Antibody Fv variants against a Cro/CI family transcriptional regulator

The binder covers a largely helical surface of a Cro/CI family transcriptional regulator from Bacillota, where nonpolar side chains lie among several arginines. All structures and outcomes here are computed rather than measured, with each mutation's effect inferred from how a structure prediction rates the interface.

Target sequence, possibly a single domain of the protein: MRKKKKSSFESSIHVYRAMARMTQQDLANRVGVSRQTIIQLERNKYNPSLLLAHDIANVFGVTIDDVFTFKETLNDDVEQEA

Starting Fv: VH: QVQLQQSGAELMNPGASVKISCKSTGYSFGFQPNEWVKQRPGHGLEWMGEIAPKYGEANHNEKFKGKAIFTADASSNTAYMELSSLTSEDSAVYYCARPQVKKLEIEHYWGQGTLVTVSA VL: DVLMTQTPLSLPVSLGDQASISCRSSQTLEDDDGIDGLEWYLQKPGQSPKLLIYKVSDRASGVPDRVSGSGSGTDFTLKISRVEAEDLGVYYCFQAKRSPFTFGGGTKLEIK

The two are predicted to dock like this:
């Protein structure tokens, strides 16, 4: 009982943004965050709020699950610094 | 299946205007940009600009600002490009294009092209 | 404007050969997070262009493994490991990093 289950994700924001011809700053402006927040999201270094994840997906007209691919880690913690 | 259907070929007089349509079927029109590309005979491809229908924002290649106007009608899933003050330099095939990005489906759909011929 | 220079302009091959097409940009297409706007298209005679590669090296849906892209900075390459009849046509590189977005001049892949 010492193993932990912890959800993580990989973002596809960079793909969606590139196909939509948006800069990181363009996306940041549309969802009301800094460009640095978008950079960290694209590097999978930032855990967005549910509302931010929804707003990002809505920019592209898709769902959260389309932009973020979730997975479960069985053995190790993934450190997140919000 | 996503398809972009463009309006038919146009034969135009110099100085006239023409409006080309690009209707999306099989994919919800709305959030992704509609891009427009010019191809003159014997020439390559030239990006003219785009419109993001949800935001009403157009991004023009400066070369075509004042020549081309981009609009979109979400209720009919149709994007439009209007070319004004036509000259022989505007004789070309014009394509519309749209990305489709949904998980493992990475594609950039193109219309069949619209031939515009401006008589001398 | 970013000038995209393709070489060669024409590339005659035999079926089964490897083909290699170069694209050079007049300005770097890299930023702090890499290159995200370099694409390759194929246009067959009488048809619309079709996306093959995006983000330098990622294949679009339905593009076979024998088609690959690579490069960095200002130098980019498309390779086809074993040319098939369906690969024939004009290849264009495209940058969507710096407005106005620009195409290369094209490379015609044709049978010897």
């Amino acid at each position: 009982m010492r193993k932990k289950k912890k959800s993580s994700f990989e973002s596809s924001i960079h793909v969606y943004r590139a196909m939509a011809r948006m800069t990181q700053q363009d996306l940041a402006n549309r969802v009301g965050v800094s460009r640095q927040t978008i950079i960290q999201l694209e590097r999978n270094k930032y855990n967005p709020s549910l509302l931010l994840a929804h707003d990002i997906a809505n920019v592209f007209g898709v769902t959260i699950d389309d932009v973020f691919t979730f997975k479960e880690t069985l053995n190790d913690d993934v450190e997140q610094e919000a | 299946q996503v398809q972009l259907q463009q309006s038919g070929a146009e034969l135009m007089n110099p100085g006239a205007s023409v409006k080309i349509s690009c209707k999306s079927t099989g994919y919800s029109f709305g959030f992704q940009p509609n891009e427009w590309v010019k191809q003159r005979p014997g020439h390559g491809l030239e990006w003219m600009g785009e419109i993001a229908p949800k935001y009403g924002e157009a991004n023009h290649n400066e070369k075509f600002k004042g020549k081309a106007i981009f609009t979109a009608d979400a209720s009919s899933n149709t994007a439009y490009m209007e070319l004004s003050s036509l000259t022989s330099e505007d004789s070309a095939v014009y394509y519309c294009a749209r990305p489709q990005v949904k998980k493992l489906e990475i594609e950039h759909y193109w219309g069949q092209g619209t031939l515009v011929t401006v008589s001398a | 404007d970013v000038l995209m220079t393709q070489t060669p302009l024409s590339l005659p091959v035999s079926l089964g050969d490897q083909a290699s097409i170069s694209c050079r940009s007049s300005q770097t297409l890299e930023d702090d997070d890499g290159i995200d706007g370099l694409e390759w298209y194929l246009q067959k005679p009488g048809q619309s262009p079709k996306l093959l590669i995006y983000k330098v090296s990622d294949r679009a849906s339905g593009v076979p493994d024998r088609v690959s892209g690579s490069g960095s900075g200002t130098d980019f390459t498309l390779k086809i490991s074993r040319v098939e009849a369906e690969d024939l046509g004009v290849y264009y590189c495209f940058q969507a990093k710096r407005s106005p977005f620009t195409f290369g001049g094209g490379t015609k892949l044709e049978i010897k």

Binder residues carry H: for the heavy chain or L: for the light chain and are numbered sequentially along each chain. Residues without a prefix belong to the target. Each variant is made from and compared with the baseline, the best design so far, which is initially the starting Fv.

1. L:E39->D comes out behind in the prediction. In the baseline, this CDR-L1 glutamate forms a salt bridge with R21. Aspartate keeps the charge but is one methylene shorter, so it may not reach as well. The variant yields no reliable model of the complex in which to check that.

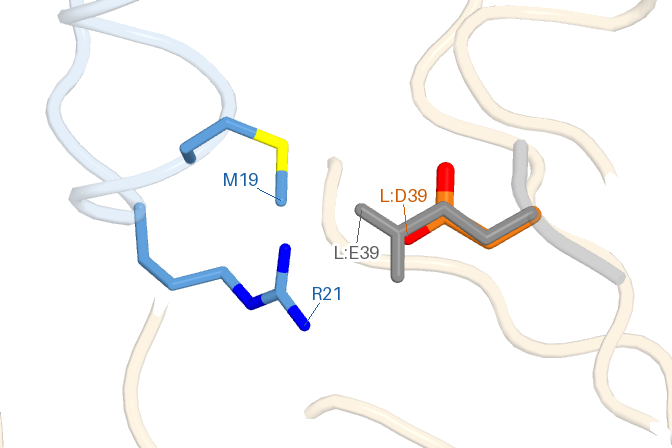
L:E39->D near target M19 and R21, with the old side chain gray, the new one orange and target residues blue. In every panel, a dashed line is a polar contact in that particular model; some don't hold up in repeat predictions, and the text doesn't count them.

2. With H:F29->S, the design comes out ahead in the prediction and becomes the baseline. The CDR-H1 phenylalanine has no consistent contact with the target, and serine only grazes F60 and G61. So little contact does not explain the gain, though removing the ring might let the loop settle differently.

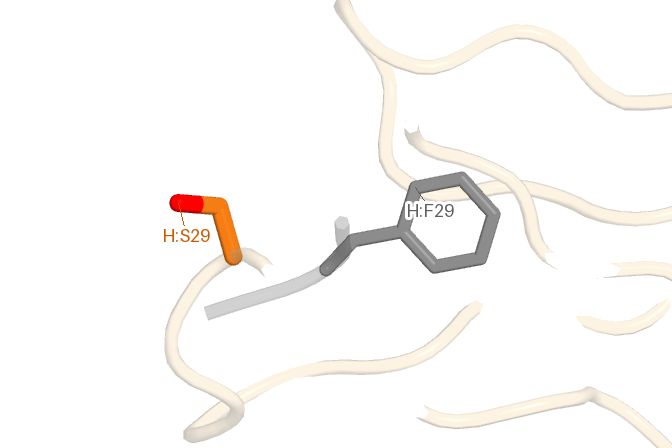
H:F29->S, with the old binder laid onto the new pose and no target residue close enough to draw.

3. L:K97->L falls behind in the prediction. This CDR-L3 lysine makes no lasting target contact, yet replacing it with an uncharged, nonpolar side chain leaves the binder's placement uncertain. The contacts offer no reason for the loss.

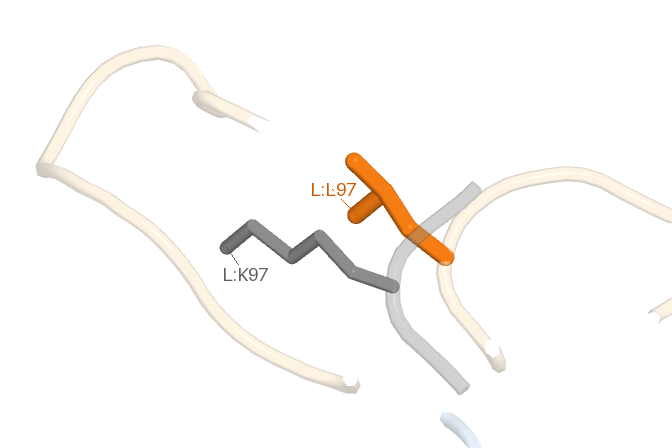
L:K97->L, with no target residue close enough to draw.

4. The prediction puts H:I106->Y/L:D36->E far behind. In the baseline, H:I106 of CDR-H3 lies against V15 and M19, while L:D36 of CDR-L1 pairs with R17. The variant cannot be placed with confidence. Tyrosine may crowd the nonpolar patch, or the longer acid may fit R17 poorly, but the two effects cannot be separated.

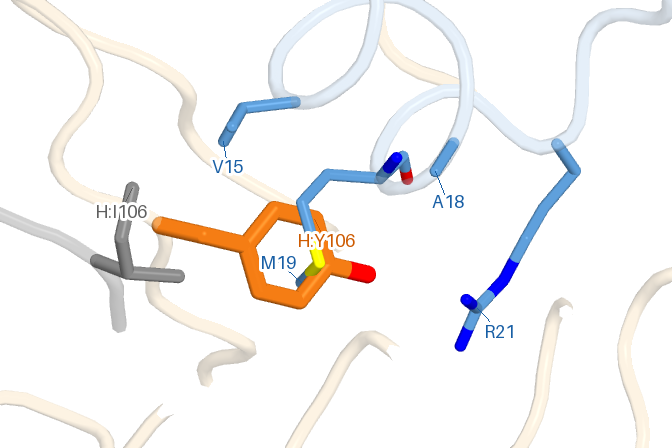
H:I106->Y near target V15, A18, M19 and R21, with the variant laid onto the earlier pose.

5. H:I106->D/L:Y54->F also lands far behind in the prediction, without a dependable pose. Aspartate puts a charge where isoleucine meets V15 and M19, and the framework tyrosine resting on M19 loses its hydroxyl. Burying a charge against nonpolar residues is the likelier problem, although neither mutation is tested alone.

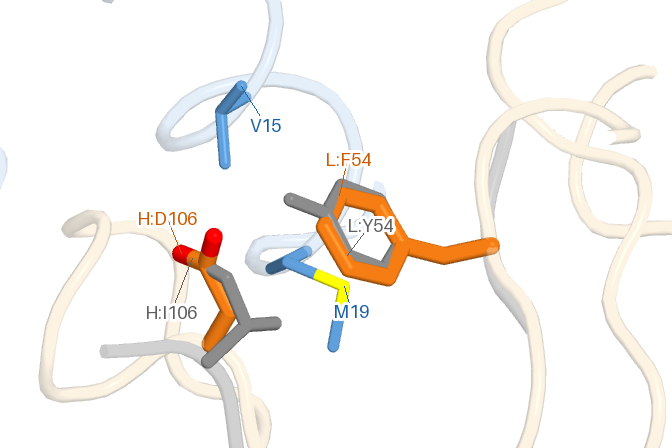
H:I106->D/L:Y54->F near target V15 and M19, with the variant laid onto the earlier pose.

6. H:V101->F/L:A96->G comes out ahead in the prediction, and both mutations enter the baseline. In CDR-H3, valine touches Y16 and M19, while phenylalanine also reaches A20 and F60. In CDR-L3, glycine gives up most of alanine's contact with R21. The binder shifts: H:Q32 gains a hydrogen bond to the V59 backbone and contact with F60, and the H:L104 backbone bonds to Y16. Lost are the H:E57 salt bridge with R30 and the contacts of H:P33 with A20 and H:P99 with M19. Fuller coverage of the hydrophobic patch plausibly helps, but the credit belongs to the pair.

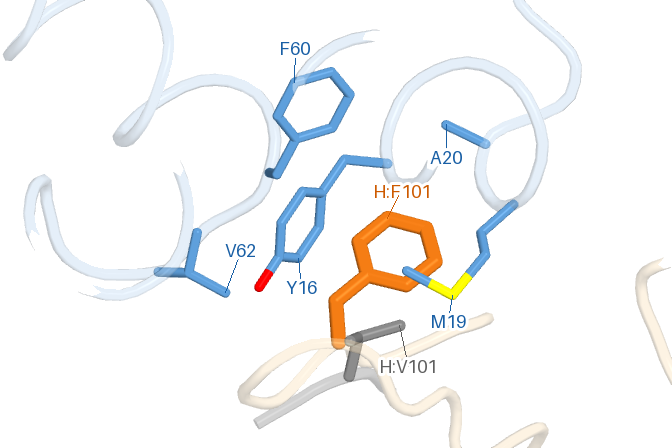
H:V101->F near target Y16, M19, A20, F60 and V62, with the old binder laid onto the new pose.

7. L:G96->Y drops far behind in the prediction. Tyrosine presses against R21, which glycine hardly reaches, but the hydrogen bond from framework residue L:Y41 to R21 disappears. A large ring here seems to disturb the arrangement around the arginine.

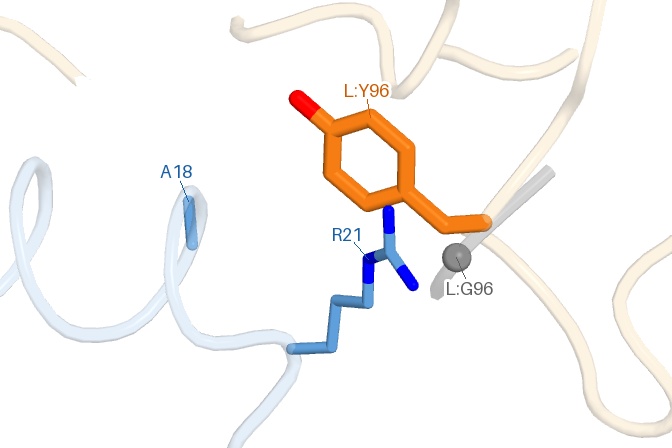
L:G96->Y near target A18 and R21.

8. For H:L104->Y/L:E39->Q, the predicted result is far behind the baseline. The CDR-H3 leucine contacts V15 and Y16, with a backbone hydrogen bond to Y16. Tyrosine keeps V15 but trades Y16 for packing and a hydrogen bond with S12. Glutamine reduces the R21 salt bridge to a neutral hydrogen bond, and L:K55 loses V15. Either mutation could be responsible, though the result fits variant 1 in suggesting that R21 prefers glutamate here.

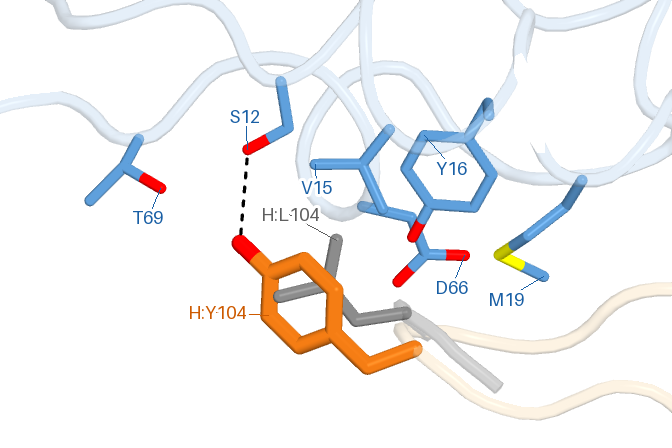
H:L104->Y near target S12, V15, Y16, M19, D66 and T69.

9. L:I35->S/L:G96->E ends up far behind in the prediction and has no convincing placement. The CDR-L1 isoleucine covers H14, V15 and A18, which a small polar serine is poorly suited to do. Glutamate offers R21 an opposite charge but adds bulk where glycine leaves room. Either could account for the loss.

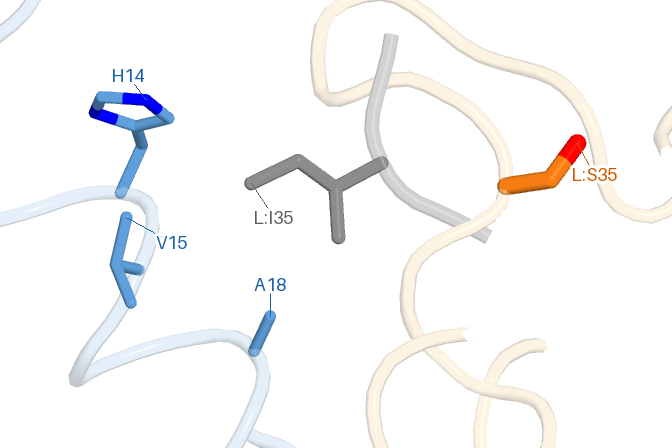
L:I35->S near target H14, V15 and A18, with the variant laid onto the earlier pose.

10. The pair H:F101->L/L:I35->Y comes out behind in the prediction. Leucine keeps Y16 and M19 and adds a backbone hydrogen bond to Y16, but no longer reaches A20 or F60. Tyrosine retains only A18 of isoleucine's partners. The binder moves, bringing H:P33 onto A20, H:P99 onto M19 and L:Y54 onto V15, while H:Q32 leaves V59 and F60 and H:L104 leaves V15. This partly reverses variant 6, consistent with a role for the phenylalanine without isolating it.

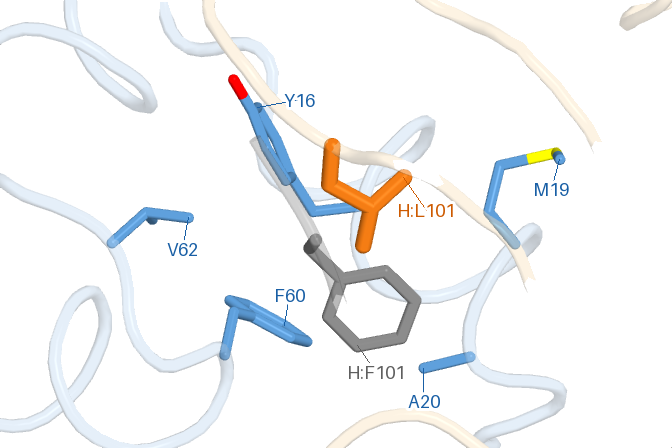
H:F101->L near target Y16, M19, A20, F60 and V62.

11. H:Y55->F/H:K102->F trails the baseline in the prediction. The CDR-H2 ring stays against R30 without its hydroxyl. The CDR-H3 lysine brushes Y16 and V62, whereas phenylalanine finds no regular partner. Salt bridges appear from H:E57 to R30 and L:D32 to R35, H:P99 meets M19, and L:D33 moves away from the like-charged E42. These apparent gains may be outweighed by H:Q32 losing F60 and L:I35 losing V15.

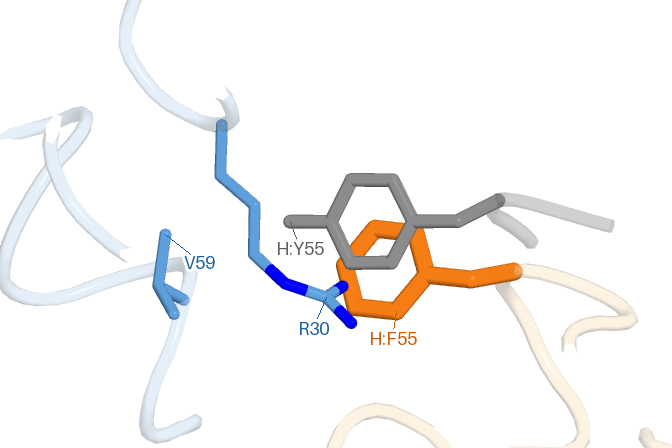
H:Y55->F near target R30 and V59.

12. H:F31->M comes out about level in the prediction, so the baseline keeps phenylalanine. The CDR-H1 ring lies against N58 and V59, and methionine touches only N58. Neither the ring nor its V59 contact appears essential.

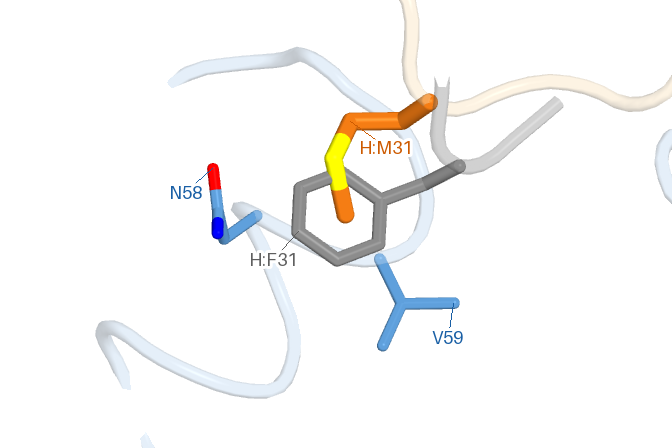
H:F31->M near target N58 and V59.

13. With L:F101->I, the design comes out behind in the prediction. This CDR-L3 phenylalanine rests against R21, but isoleucine scarcely reaches it. A flat aromatic face suits arginine and can attract its positive charge, which a branched aliphatic side chain cannot match.

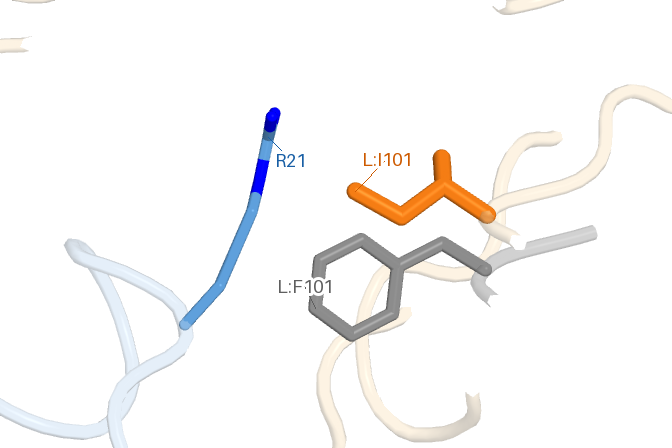
L:F101->I near target R21.

14. H:L104->F roughly ties with the baseline in the prediction and is not carried forward. Phenylalanine preserves the contacts with V15 and Y16 and the backbone hydrogen bond to Y16. It adds S12, while L:I35 and L:K55 both lose V15. A ring evidently can fit here, so aromatic bulk alone is unlikely to explain variant 8.

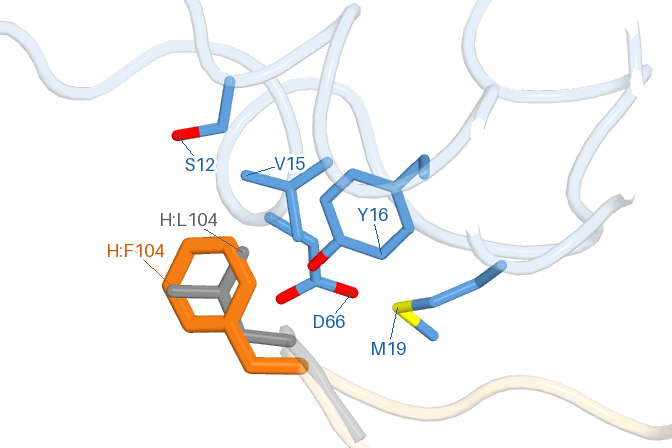
H:L104->F near target S12, V15, Y16, M19 and D66.

15. The prediction places L:G96->F far behind. Like tyrosine, phenylalanine makes fuller contact with R21 than glycine does. H:H108 gains a hydrogen bond to R21, and the backbone bond to Y16 passes from H:L104 to H:K103. These changes do not clearly explain the loss, but two rings faring badly as single mutations suggests that this position has little room.

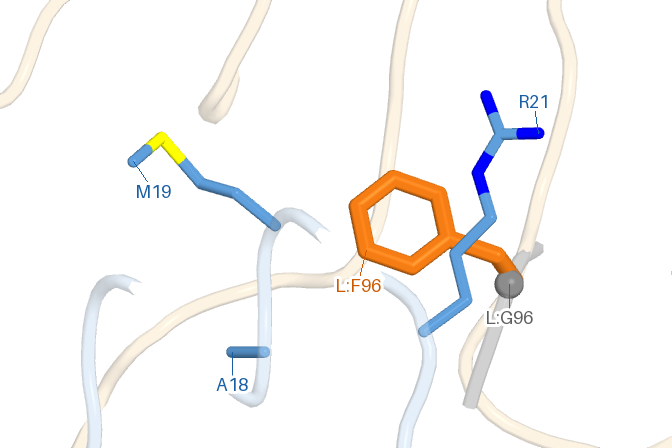
L:G96->F near target A18, M19 and R21.

16. H:L104->S comes out behind in the prediction. Serine holds neither V15 nor Y16, and the backbone hydrogen bond goes too. As the binder shifts, H:Q32 loses V59 and F60. H:P99 meets M19, H:I106 meets V15, the L:D32 backbone bonds to R35 and L:D33 leaves E42, apparently without compensating. Together with variant 14, this points to a need for a sizeable hydrophobic side chain.

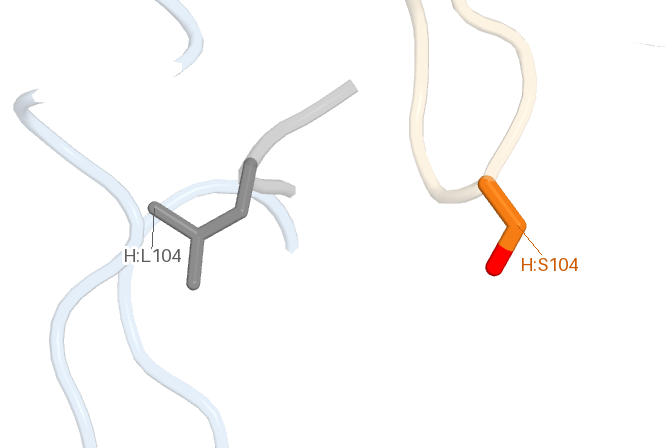
H:L104->S, with the old binder laid onto the new pose and no target residue close enough to draw.

17. L:D33->Y comes out far ahead in the prediction and becomes the baseline. The CDR-L1 aspartate forms a salt bridge with R17 but also sits near the negatively charged E42. Tyrosine gives up the bridge, lies against H14 and E42, and hydrogen bonds to E42. Replacing repulsion with packing and a hydrogen bond probably drives the gain. Elsewhere, H:H108 bonds to R21, the backbone bond to Y16 moves from H:L104 to H:K103, and L:K55 leaves V15. The first two changes also occur in variant 15, so they are unlikely to be sufficient.

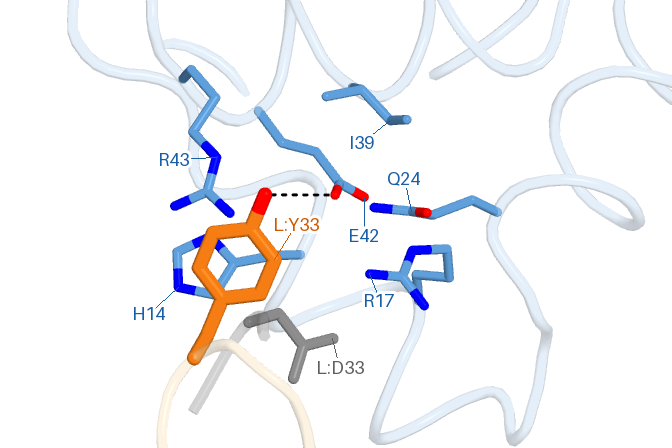
L:D33->Y near target H14, R17, Q24, I39, E42 and R43.

The best design is variant 17, which carries H:F29->S/H:V101->F/L:D33->Y/L:A96->G. It comes out far ahead of the starting Fv in the prediction, with a confidently modelled interface.

Final Fv: VH: QVQLQQSGAELMNPGASVKISCKSTGYSSGFQPNEWVKQRPGHGLEWMGEIAPKYGEANHNEKFKGKAIFTADASSNTAYMELSSLTSEDSAVYYCARPQFKKLEIEHYWGQGTLVTVSA VL: DVLMTQTPLSLPVSLGDQASISCRSSQTLEDDYGIDGLEWYLQKPGQSPKLLIYKVSDRASGVPDRVSGSGSGTDFTLKISRVEAEDLGVYYCFQGKRSPFTFGGGTKLEIK

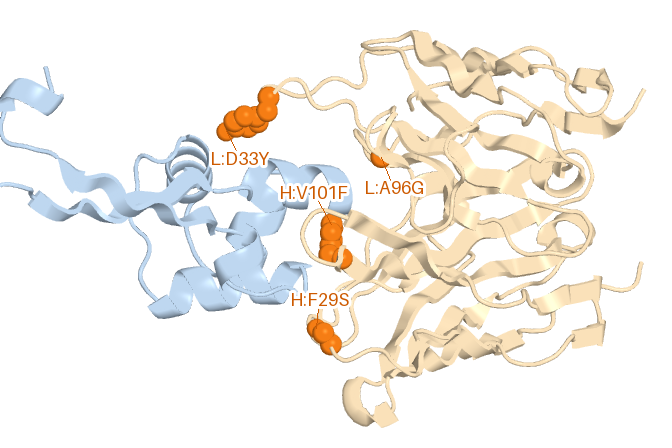
The final complex, with the target pale blue, the binder pale orange and side chains that differ from the start shown as orange spheres.

The predictions favor a binder that covers the target's hydrophobic patch of V15, Y16, A18, M19, A20 and F60 with substantial nonpolar side chains. H:F101 spans much of it, and position H:104 accepts leucine or phenylalanine. H:I106 and L:I35 are reasonable to keep, although their replacements are only tested alongside other mutations. Along the edge, H:Q32 bonds to the V59 backbone and H:K103 pairs with D66, while position H:31 tolerates methionine.

At R21, the predictions favor the charge and reach of L:E39, the aromatic face of L:F101 and a small residue at L:96. H:E35 supplies a second salt bridge, with further support from L:Y41, H:H108 and L:F94. Beside H14 and E42, they prefer tyrosine to aspartate at L:33, even at the cost of a salt bridge. Serine is preferred to phenylalanine at H:29 and lysine to leucine at L:97, for reasons the contacts do not reveal. The changes to avoid are bulk at L:96, a shorter acid at L:39, and small polar or charged residues against the hydrophobic patch.